The target is the DUF4268 domain-containing protein of Thermococcus piezophilus.

Target sequence: MKTLSINNVFSREEEFSDWLVENIEVLGEKIGIELEDIKREYQIGNYFVDILARDTNSGARVIIENQFGKTNHDHLGKILTYASGANAKIMVWIAEKFSDEHKQALNWLNENTRQDIGFFGLEVKAVRIGSSPYAMDFDVVVMPNQWQKN

Starting minibinder sequence: RLRYEGAEPGAIIAAAAEVLEEYRRTVRRGERVSAKLGVLLKESYEWLRDEGLDPALADALLDAYREWKRARRR

Modelled complex:
């Protein structure tokens, strides 16, 4: 199986977000959550959350923020703002590469928030078999303490 | 969405067949079929369908995808 950067497959982050919504099972498998009720561009006051979903087991709201390239402070700020605005319990940050500092920030949040609050950091890549179409795949680089897959 | 420019019909068929072979090998080994392989089955089916190529292979890919979907749920 070959791997590639996702910017070789998608020219815009919106295209990746559309792909992810249509193929949410790939994400759900990696974080151990069955996701449903997927919404794009969910309005919270004057902001729009890129992807909002629901954990079928707990009913908790899940926000998913994705980006090309390396993690940055702006996306961390978006995740925190959207989590509070949506009253979300699970936050999923997807990037091509996580800095050590942003991994540490998410680990700190997992250690210092309530037990029902969880932060996931995922690194994304494109994969295919030979010359097949692509799928996206994820590596979990941060997860909540004692997290169990369903 | 994902697009493959200028591929010859035979190359499309061969690429889609490789995905089906990987699915079948995975099942024969008793290994769990990942969600990414399930997506590759779906995307390969849609590729053949949209190109109007090899309906038997397309049907086999769709059957494999549906089999994978059923196994995930129960």
């Amino acid at each position: 199986m070959k791997t590639l950067s996702i910017n070789n497959v998608f020219s815009r982050e919106e295209e990746f977000s559309d792909w992810l919504v249509e193929n949410i099972e790939v994400l759900g498998e990696k974080i151990g959550i069955e996701l449903e009720d997927i919404k794009r561009e969910y309005q919270i006051g004057n902001y729009f959350v890129d992807i909002l979903a629901r954990d079928t087991n707990s009913g908790a709201r899940v926000i998913i923020e994705n980006q090309f390239g390396k993690t940055n402070h702006d996306h961390l700020g978006k995740i925190l703002t959207y989590a509070s605005g949506a009253n979300a319990k699970i936050m999923v940050w997807i990037a091509e590469k996580f800095s050590d500092e942003h991994k540490q920030a998410l680990n700190w949040l997992n250690e210092n928030t309530r037990q029902d609050i969880g932060f996931f950091g995922l690194e994304v890549k494109a994969v295919r078999i030979g010359s097949s179409p692509y799928a996206m795949d994820f590596d979990v680089v941060v997860m909540p303490n004692q997290w169990q897959k369903n | 969405r994902l697009r493959y420019e200028g591929a010859e019909p035979g190359a499309i068929i061969a690429a889609a067949a490789e995905v089906l072979e990987e699915y079948r090998r995975t099942v024969r080994r008793g290994e769990r079929v990942s969600a990414k392989l399930g997506v590759l089955l779906k995307e390969s089916y849609e590729w053949l369908r949209d190109e109007g190529l090899d309906p038997a292979l397309a049907d086999a890919l769709l059957d494999a995808y549906r089999e994978w979907k059923r196994a995930r749920r129960r």

All structures and binding effects described here are computational predictions, not measurements.

## Step 1: position 36

K36T, in the binder's second helix, improves predicted binding. Lys36 forms a salt bridge with target Asp137 and lies against Met1 and Val127. Thr36 instead hydrogen-bonds to Asp137 and to the Met136 backbone, while binder Tyr4 loses its hydrogen bond to target Tyr134. A short polar residue may suit this target strand better than a long, flexible one. Thr36 is carried forward.

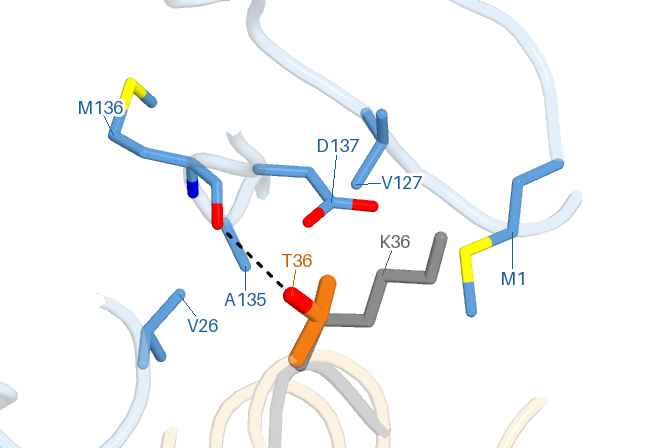
K36T near target Val127, Met136 and Asp137, with the old side chain gray, the new one orange and target residues blue. Dashes in these pictures mark polar contacts in a single prediction; the discussion ignores those that don't recur across predictions.

## Step 2: position 14

A14G, in the first helix, leaves predicted binding essentially unchanged. Neither residue makes a lasting contact with the target, so the methyl group appears to matter little to the interface. The incumbent keeps Ala14.

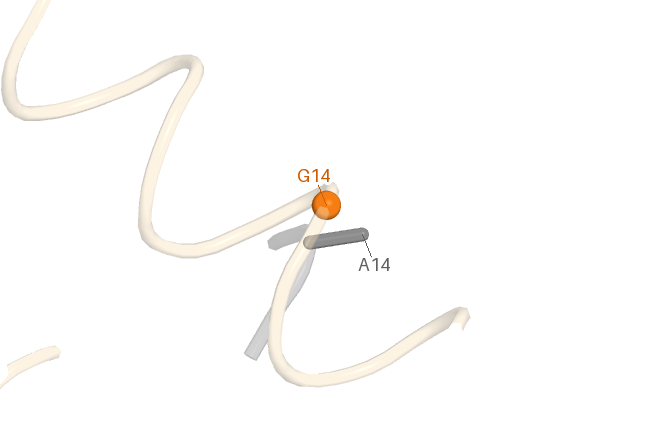
A14G, with no target residue near enough to draw.

## Step 3: positions 15, 35 and 39

A15Q, A35S and V39L together rank far worse and are discarded. In the incumbent, Ala15 meets target Ser131, Ala35 sits against Glu25, Val26 and Glu29, and Val39 contacts Asn23 and Ala135. The variant cannot be placed reliably on the target. Each substitution enlarges a small interface residue, so crowding is plausible, but none can be singled out.

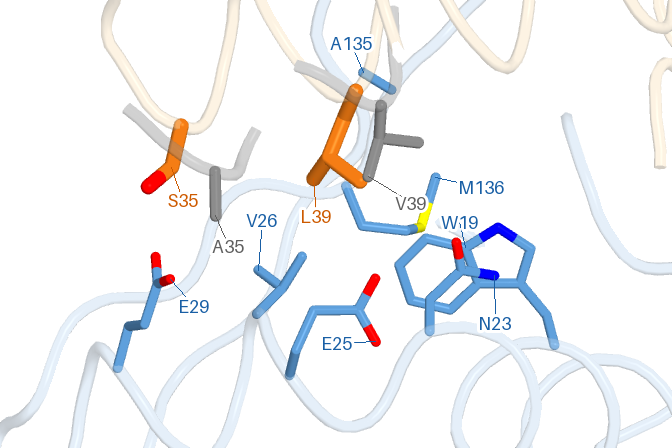
V39L and A35S with target Trp19, Asn23, Glu25, Val26, Glu29 and Ala135.

## Step 4: position 4

Computed binding goes up with Y4F, in the binder's N-terminal loop. Tyr4 has no persistent target contact in the incumbent, and Phe4 only grazes target Arg128. Binder Leu2, however, gains a backbone-to-backbone hydrogen bond with target Tyr134, although Leu40 loses contact with that residue. The benefit may therefore come from how the loop settles rather than from the ring. Phe4 enters the incumbent.

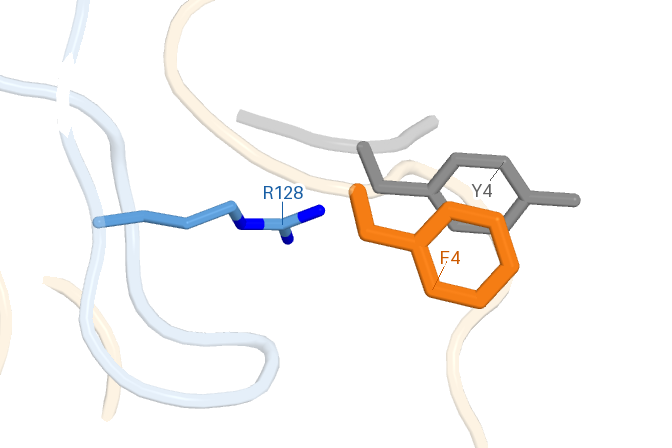
Y4F beside target Arg128.

## Step 5: positions 19, 40 and 43

With V19F, L40Y and E43K, the design ranks much worse. Binder Val19 and Leu40 normally share target Ile129, Leu40 also reaches Met1 and Ala135, and Glu43 rests on Pro133. No dependable binding arrangement emerges for the variant. The aromatic rings may overfill the space around Ile129, but their effect cannot be separated from the charge reversal. None is retained.

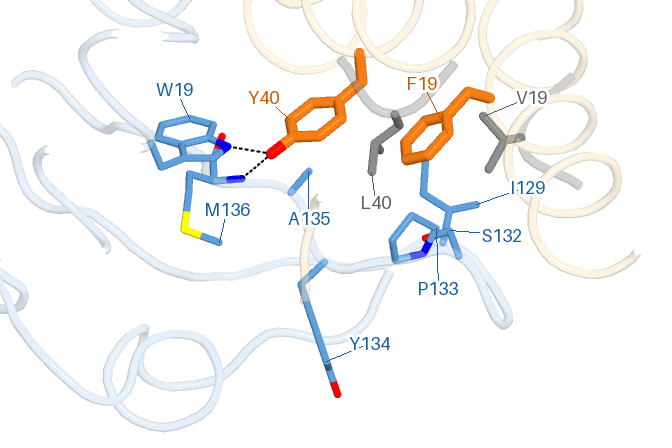
L40Y and V19F with target Ile129, Pro133, Tyr134 and Ala135.

## Step 6: position 1

R1Y reduces predicted binding. Arg1 makes a backbone hydrogen bond with target Val9, whereas Tyr1 merely brushes Pro133. Binder Val39 gains contact with target Trp19, but the shifted terminus loses an attachment point, which may account for the decline. Arg1 stays.

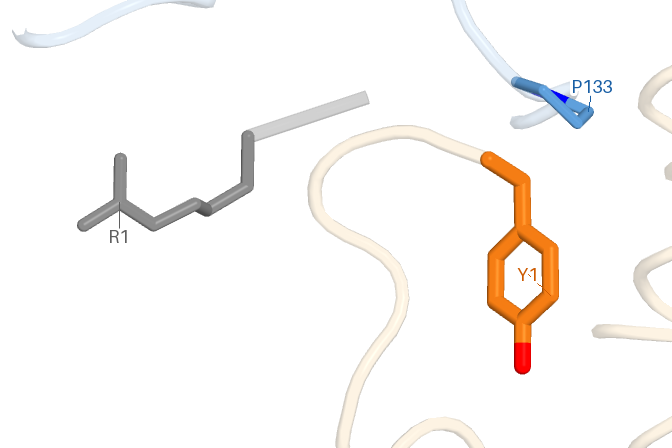
R1Y near target Pro133, with the old binder superimposed on the new pose.

## Step 7: position 3

R3K, also in the N-terminal loop, ranks worse. The positive charge is preserved, but Arg3's light contact with target Pro133 disappears. Binder Phe4 moves against target Tyr134, and Leu2 loses its backbone hydrogen bond to that residue. Even a conservative substitution seems able to unsettle this loop, and the incumbent keeps Arg3.

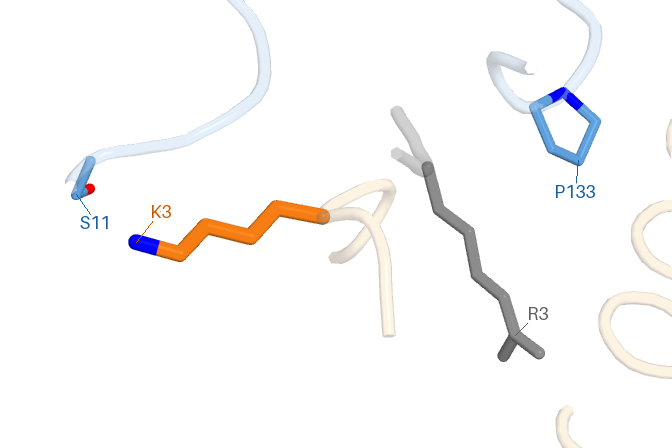
R3K with target Ser11 and Pro133.

## Step 8: position 42

K42W, in the second helix, ranks about level with the incumbent. Lys42 hydrogen-bonds to target Asn23, while Trp42 finds no consistent partner. That bond thus appears dispensable, and the large ring adds nothing evident. Lys42 remains.

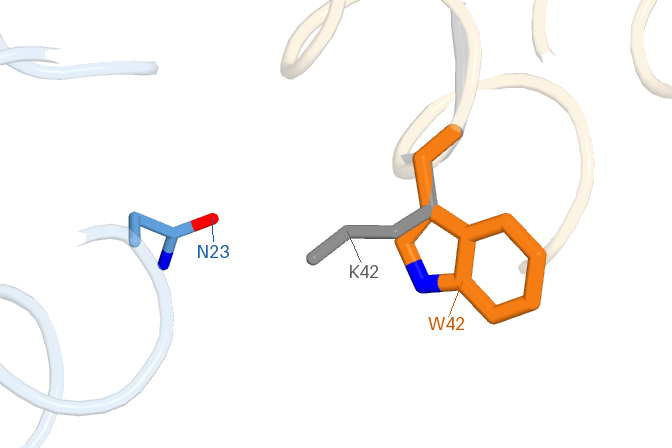
K42W beside target Asn23.

## Step 9: position 4

Predicted binding is improved by F4N. The marginal contact between Phe4 and target Arg128 is lost, and Asn4 makes no stable contact of its own, so the contacts do not explain the gain. A small polar residue may simply suit an exposed loop position better than a hydrophobic ring. Asn4 is adopted.

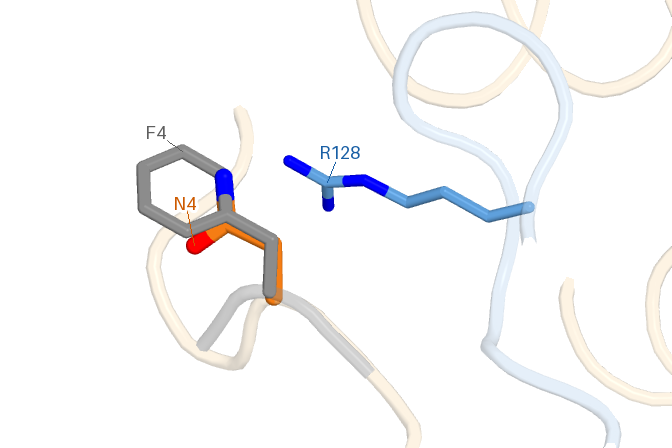
F4N beside target Arg128.

## Step 10: position 43

E43M, in the second helix, lowers computed binding. Glu43 touches only target Pro133, whereas Met43 also reaches Trp19, Tyr134 and Ala135, and binder Val39 gains Trp19, Glu25 and Val26. Against this, binder Leu2 loses its backbone bond to Tyr134, Arg3 leaves Pro133, and Val19 leaves Ile129. Methionine suits the hydrophobic patch chemically, but in this background the losses elsewhere seem to outweigh that fit. The incumbent is unchanged.

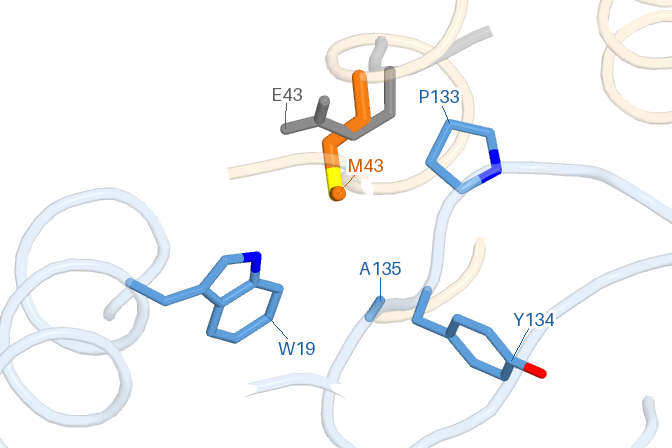
E43M with target Trp19, Pro133, Tyr134 and Ala135.

## Step 11: position 2

L2E sharply reduces predicted binding. Leu2 nestles among target Phe10, Trp19 and Tyr134 and hydrogen-bonds to the Tyr134 backbone. Glu2 retains none of this and only skims Val9, while binder Arg3 also loses Pro133. A carboxylate is costly to bury among aromatic rings, which suggests that Leu2 is a hydrophobic anchor for the loop. It is kept.

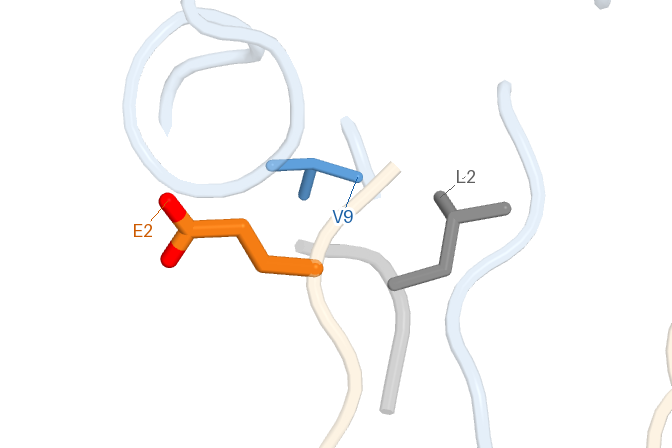
L2E near target Val9, with the old binder overlaid on the new pose.

## Step 12: positions 4, 8 and 43

The combination of N4F, E8Y and E43M ranks far worse and is dropped. Phe4 lies on target Ser132 and Pro133, Met43 contacts Trp19 and Pro133, and loop position 8 stays clear of the target with either residue. The losses of step 10 recur, including Leu2's backbone bond. Phe4 and Met43 have each ranked below the residues they replace, so both may contribute; the role of Tyr8 is unresolved.

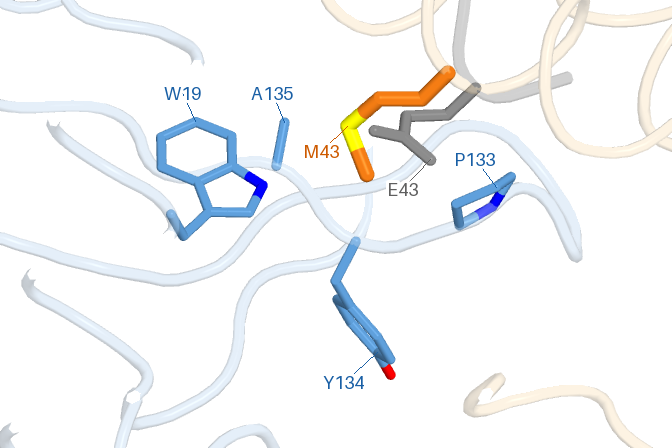
E43M in the combined variant, with target Trp19, Pro133, Tyr134 and Ala135.

## Step 13: position 39

Computed binding falls steeply with V39N. Val39, in the second helix, fits against target Asn23 and Ala135, whereas Asn39 makes only glancing contact with Val26, Ala135 and Met136. Binder Arg32 loses its salt bridge to target Glu29, and Ala35 separates from Glu25 and Val26. A polar amide in this largely nonpolar site probably unseats the helix. Val39 stays.

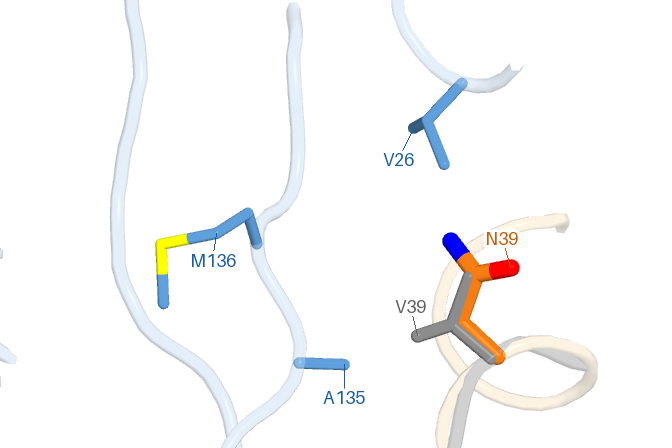
V39N with target Val26, Ala135 and Met136, the old binder superimposed on the new pose.

## Step 14: positions 33, 35 and 39

V33E, A35S and V39A jointly rank much worse. Glu33 loses the faint contact of loop residue Val33 with target Glu29, a like charge. Ser35 hydrogen-bonds to target Lys30 in place of Ala35's contacts with Glu25, Val26 and Glu29, and Ala39 scarcely reaches Ala135. The Arg32 salt bridge and Thr36's bond to target Met136 also break. The second helix appears to shift, although no one substitution can be held responsible. All are discarded.

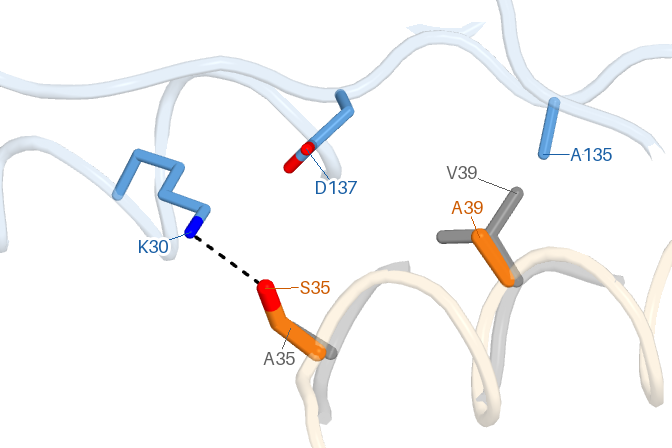
A35S and V39A with target Lys30, Ala135 and Asp137, the old binder overlaid on the new pose.

## Step 15: positions 11, 22 and 43

A11V, E22V and E43M together improve predicted binding and are all carried forward. In the first helix, position 11 remains away from the target, and Val22 contacts target Ile129 as Glu22 did, now with a nonpolar side chain. Met43 covers target Trp19, Pro133, Tyr134 and Ala135, while binder Val39 trades Ala135 for Trp19 and Val26.

Binder Val19 again leaves Ile129, but unlike in step 10, Leu2 keeps its backbone bond and Arg3 stays on Pro133. Because E43M alone ranks worse, the gain appears to require one or both new valines, perhaps by letting Met43 fit without displacing the loop.

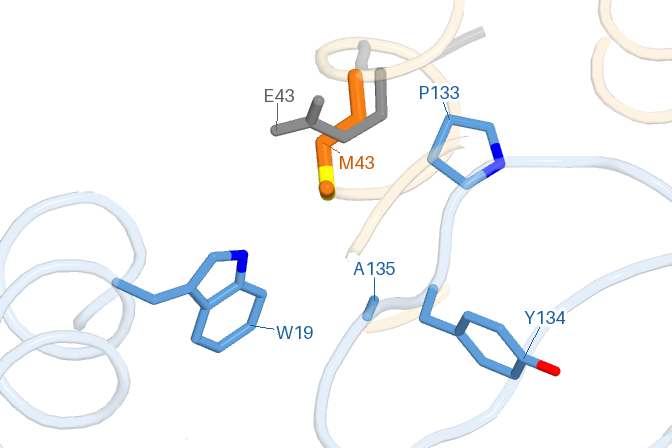
E43M, introduced with A11V and E22V, among target Trp19, Pro133, Tyr134 and Ala135.

## Step 16: positions 4, 13 and 15

Predicted binding is greatly reduced by N4F, I13P and A15S, which are not kept. Ser15 adds a hydrogen bond to the backbone of target Ser131, Phe4 lightly touches Tyr134, and position 13 remains out of contact. Binder Leu2, however, loses target Val9, Trp19 and its backbone bond to Tyr134. Proline may distort the first helix, and the ring may disturb the loop, but this variant cannot distinguish their effects.

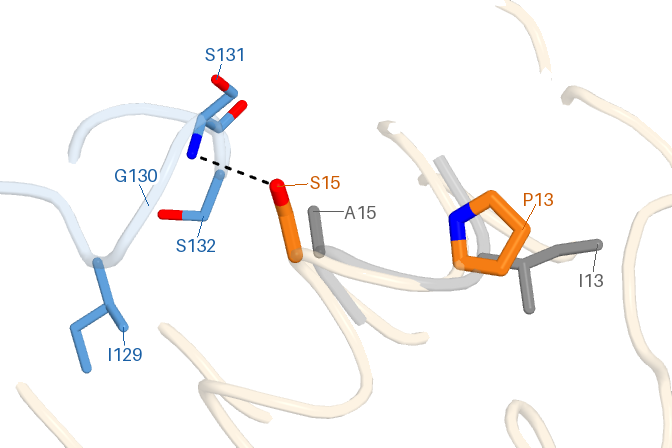
A15S and I13P near target Ile129, Gly130, Ser131 and Ser132.

## Step 17: position 4

N4F alone ranks far worse. Unlike Asn4, Phe4 settles against target Tyr134, and Leu2 loses the same contacts as in step 16, so this substitution could by itself explain that result. Although phenylalanine outranks tyrosine in step 4, here its ring seems to compete with Leu2 for Tyr134. The incumbent retains Asn4.

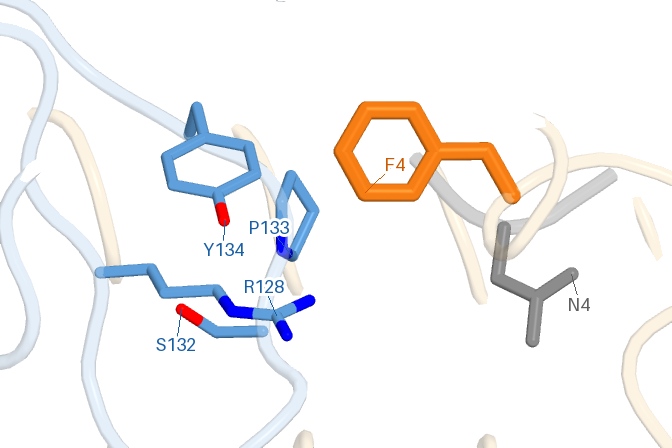
N4F with target Arg128, Ser132, Pro133 and Tyr134.

## Step 18: position 9

With P9E, computed binding goes down substantially. Neither residue has a lasting target contact, yet binder Leu2 comes away from target Val9, Phe10 and Trp19. Pro9 lies at the start of the first helix, where its rigidity may orient the preceding loop. It is retained.

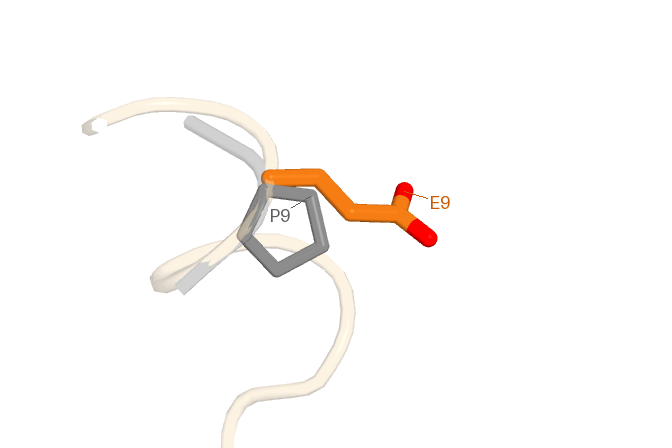
P9E, with no target residue within drawing range.

## Resulting design

The best design is the incumbent from step 15, which differs from the start by Y4N, A11V, E22V, K36T and E43M. It ranks far better than the starting binder, and its interface is predicted with confidence.

Final sequence: RLRNEGAEPGVIIAAAAEVLEVYRRTVRRGERVSATLGVLLKMSYEWLRDEGLDPALADALLDAYREWKRARRR

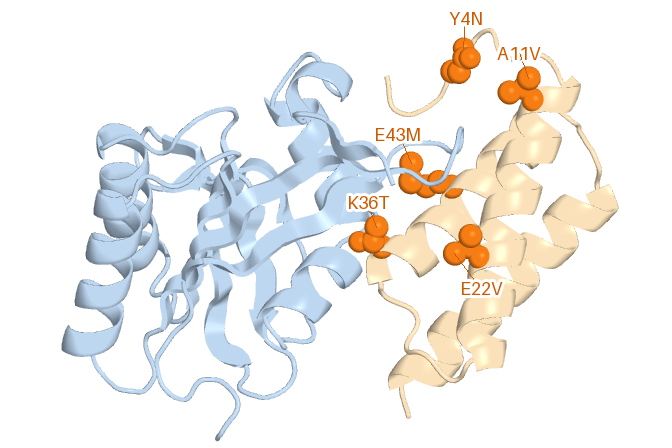
The final complex, with the target pale blue, the binder pale orange and the substituted side chains as orange spheres.

## What the target favors

The predictions favor a hydrophobic anchor at binder position 2, with leucine among target Val9, Phe10, Trp19 and Tyr134 and its backbone bonded to Tyr134. The surrounding segment fares best with Arg1, Arg3, a small polar Asn4 and Pro9.

Along the second helix, they favor compact residues: Ala35 against the target's Glu25–Glu29 stretch, hydrogen-bonding Thr36 at Met136 and Asp137, and nonpolar Val39 near Trp19 and Val26. Binder Leu40 and Val22 cover target Ile129, and Arg32 and Arg72 pair with target Glu29, though none of these is tested alone. Met43 is favored only in the company of Val11 and Val22, while positions 14 and 42 tolerate the substitutions tried.

The predictions argue against a negative charge at position 2, an aromatic ring at 4, glutamate at 9 and a polar side chain at 39. Added bulk around target Ile129 is also suspect, on the evidence of a combined variant. New contacts tend not to improve predicted binding when they displace Leu2 or unseat the second helix.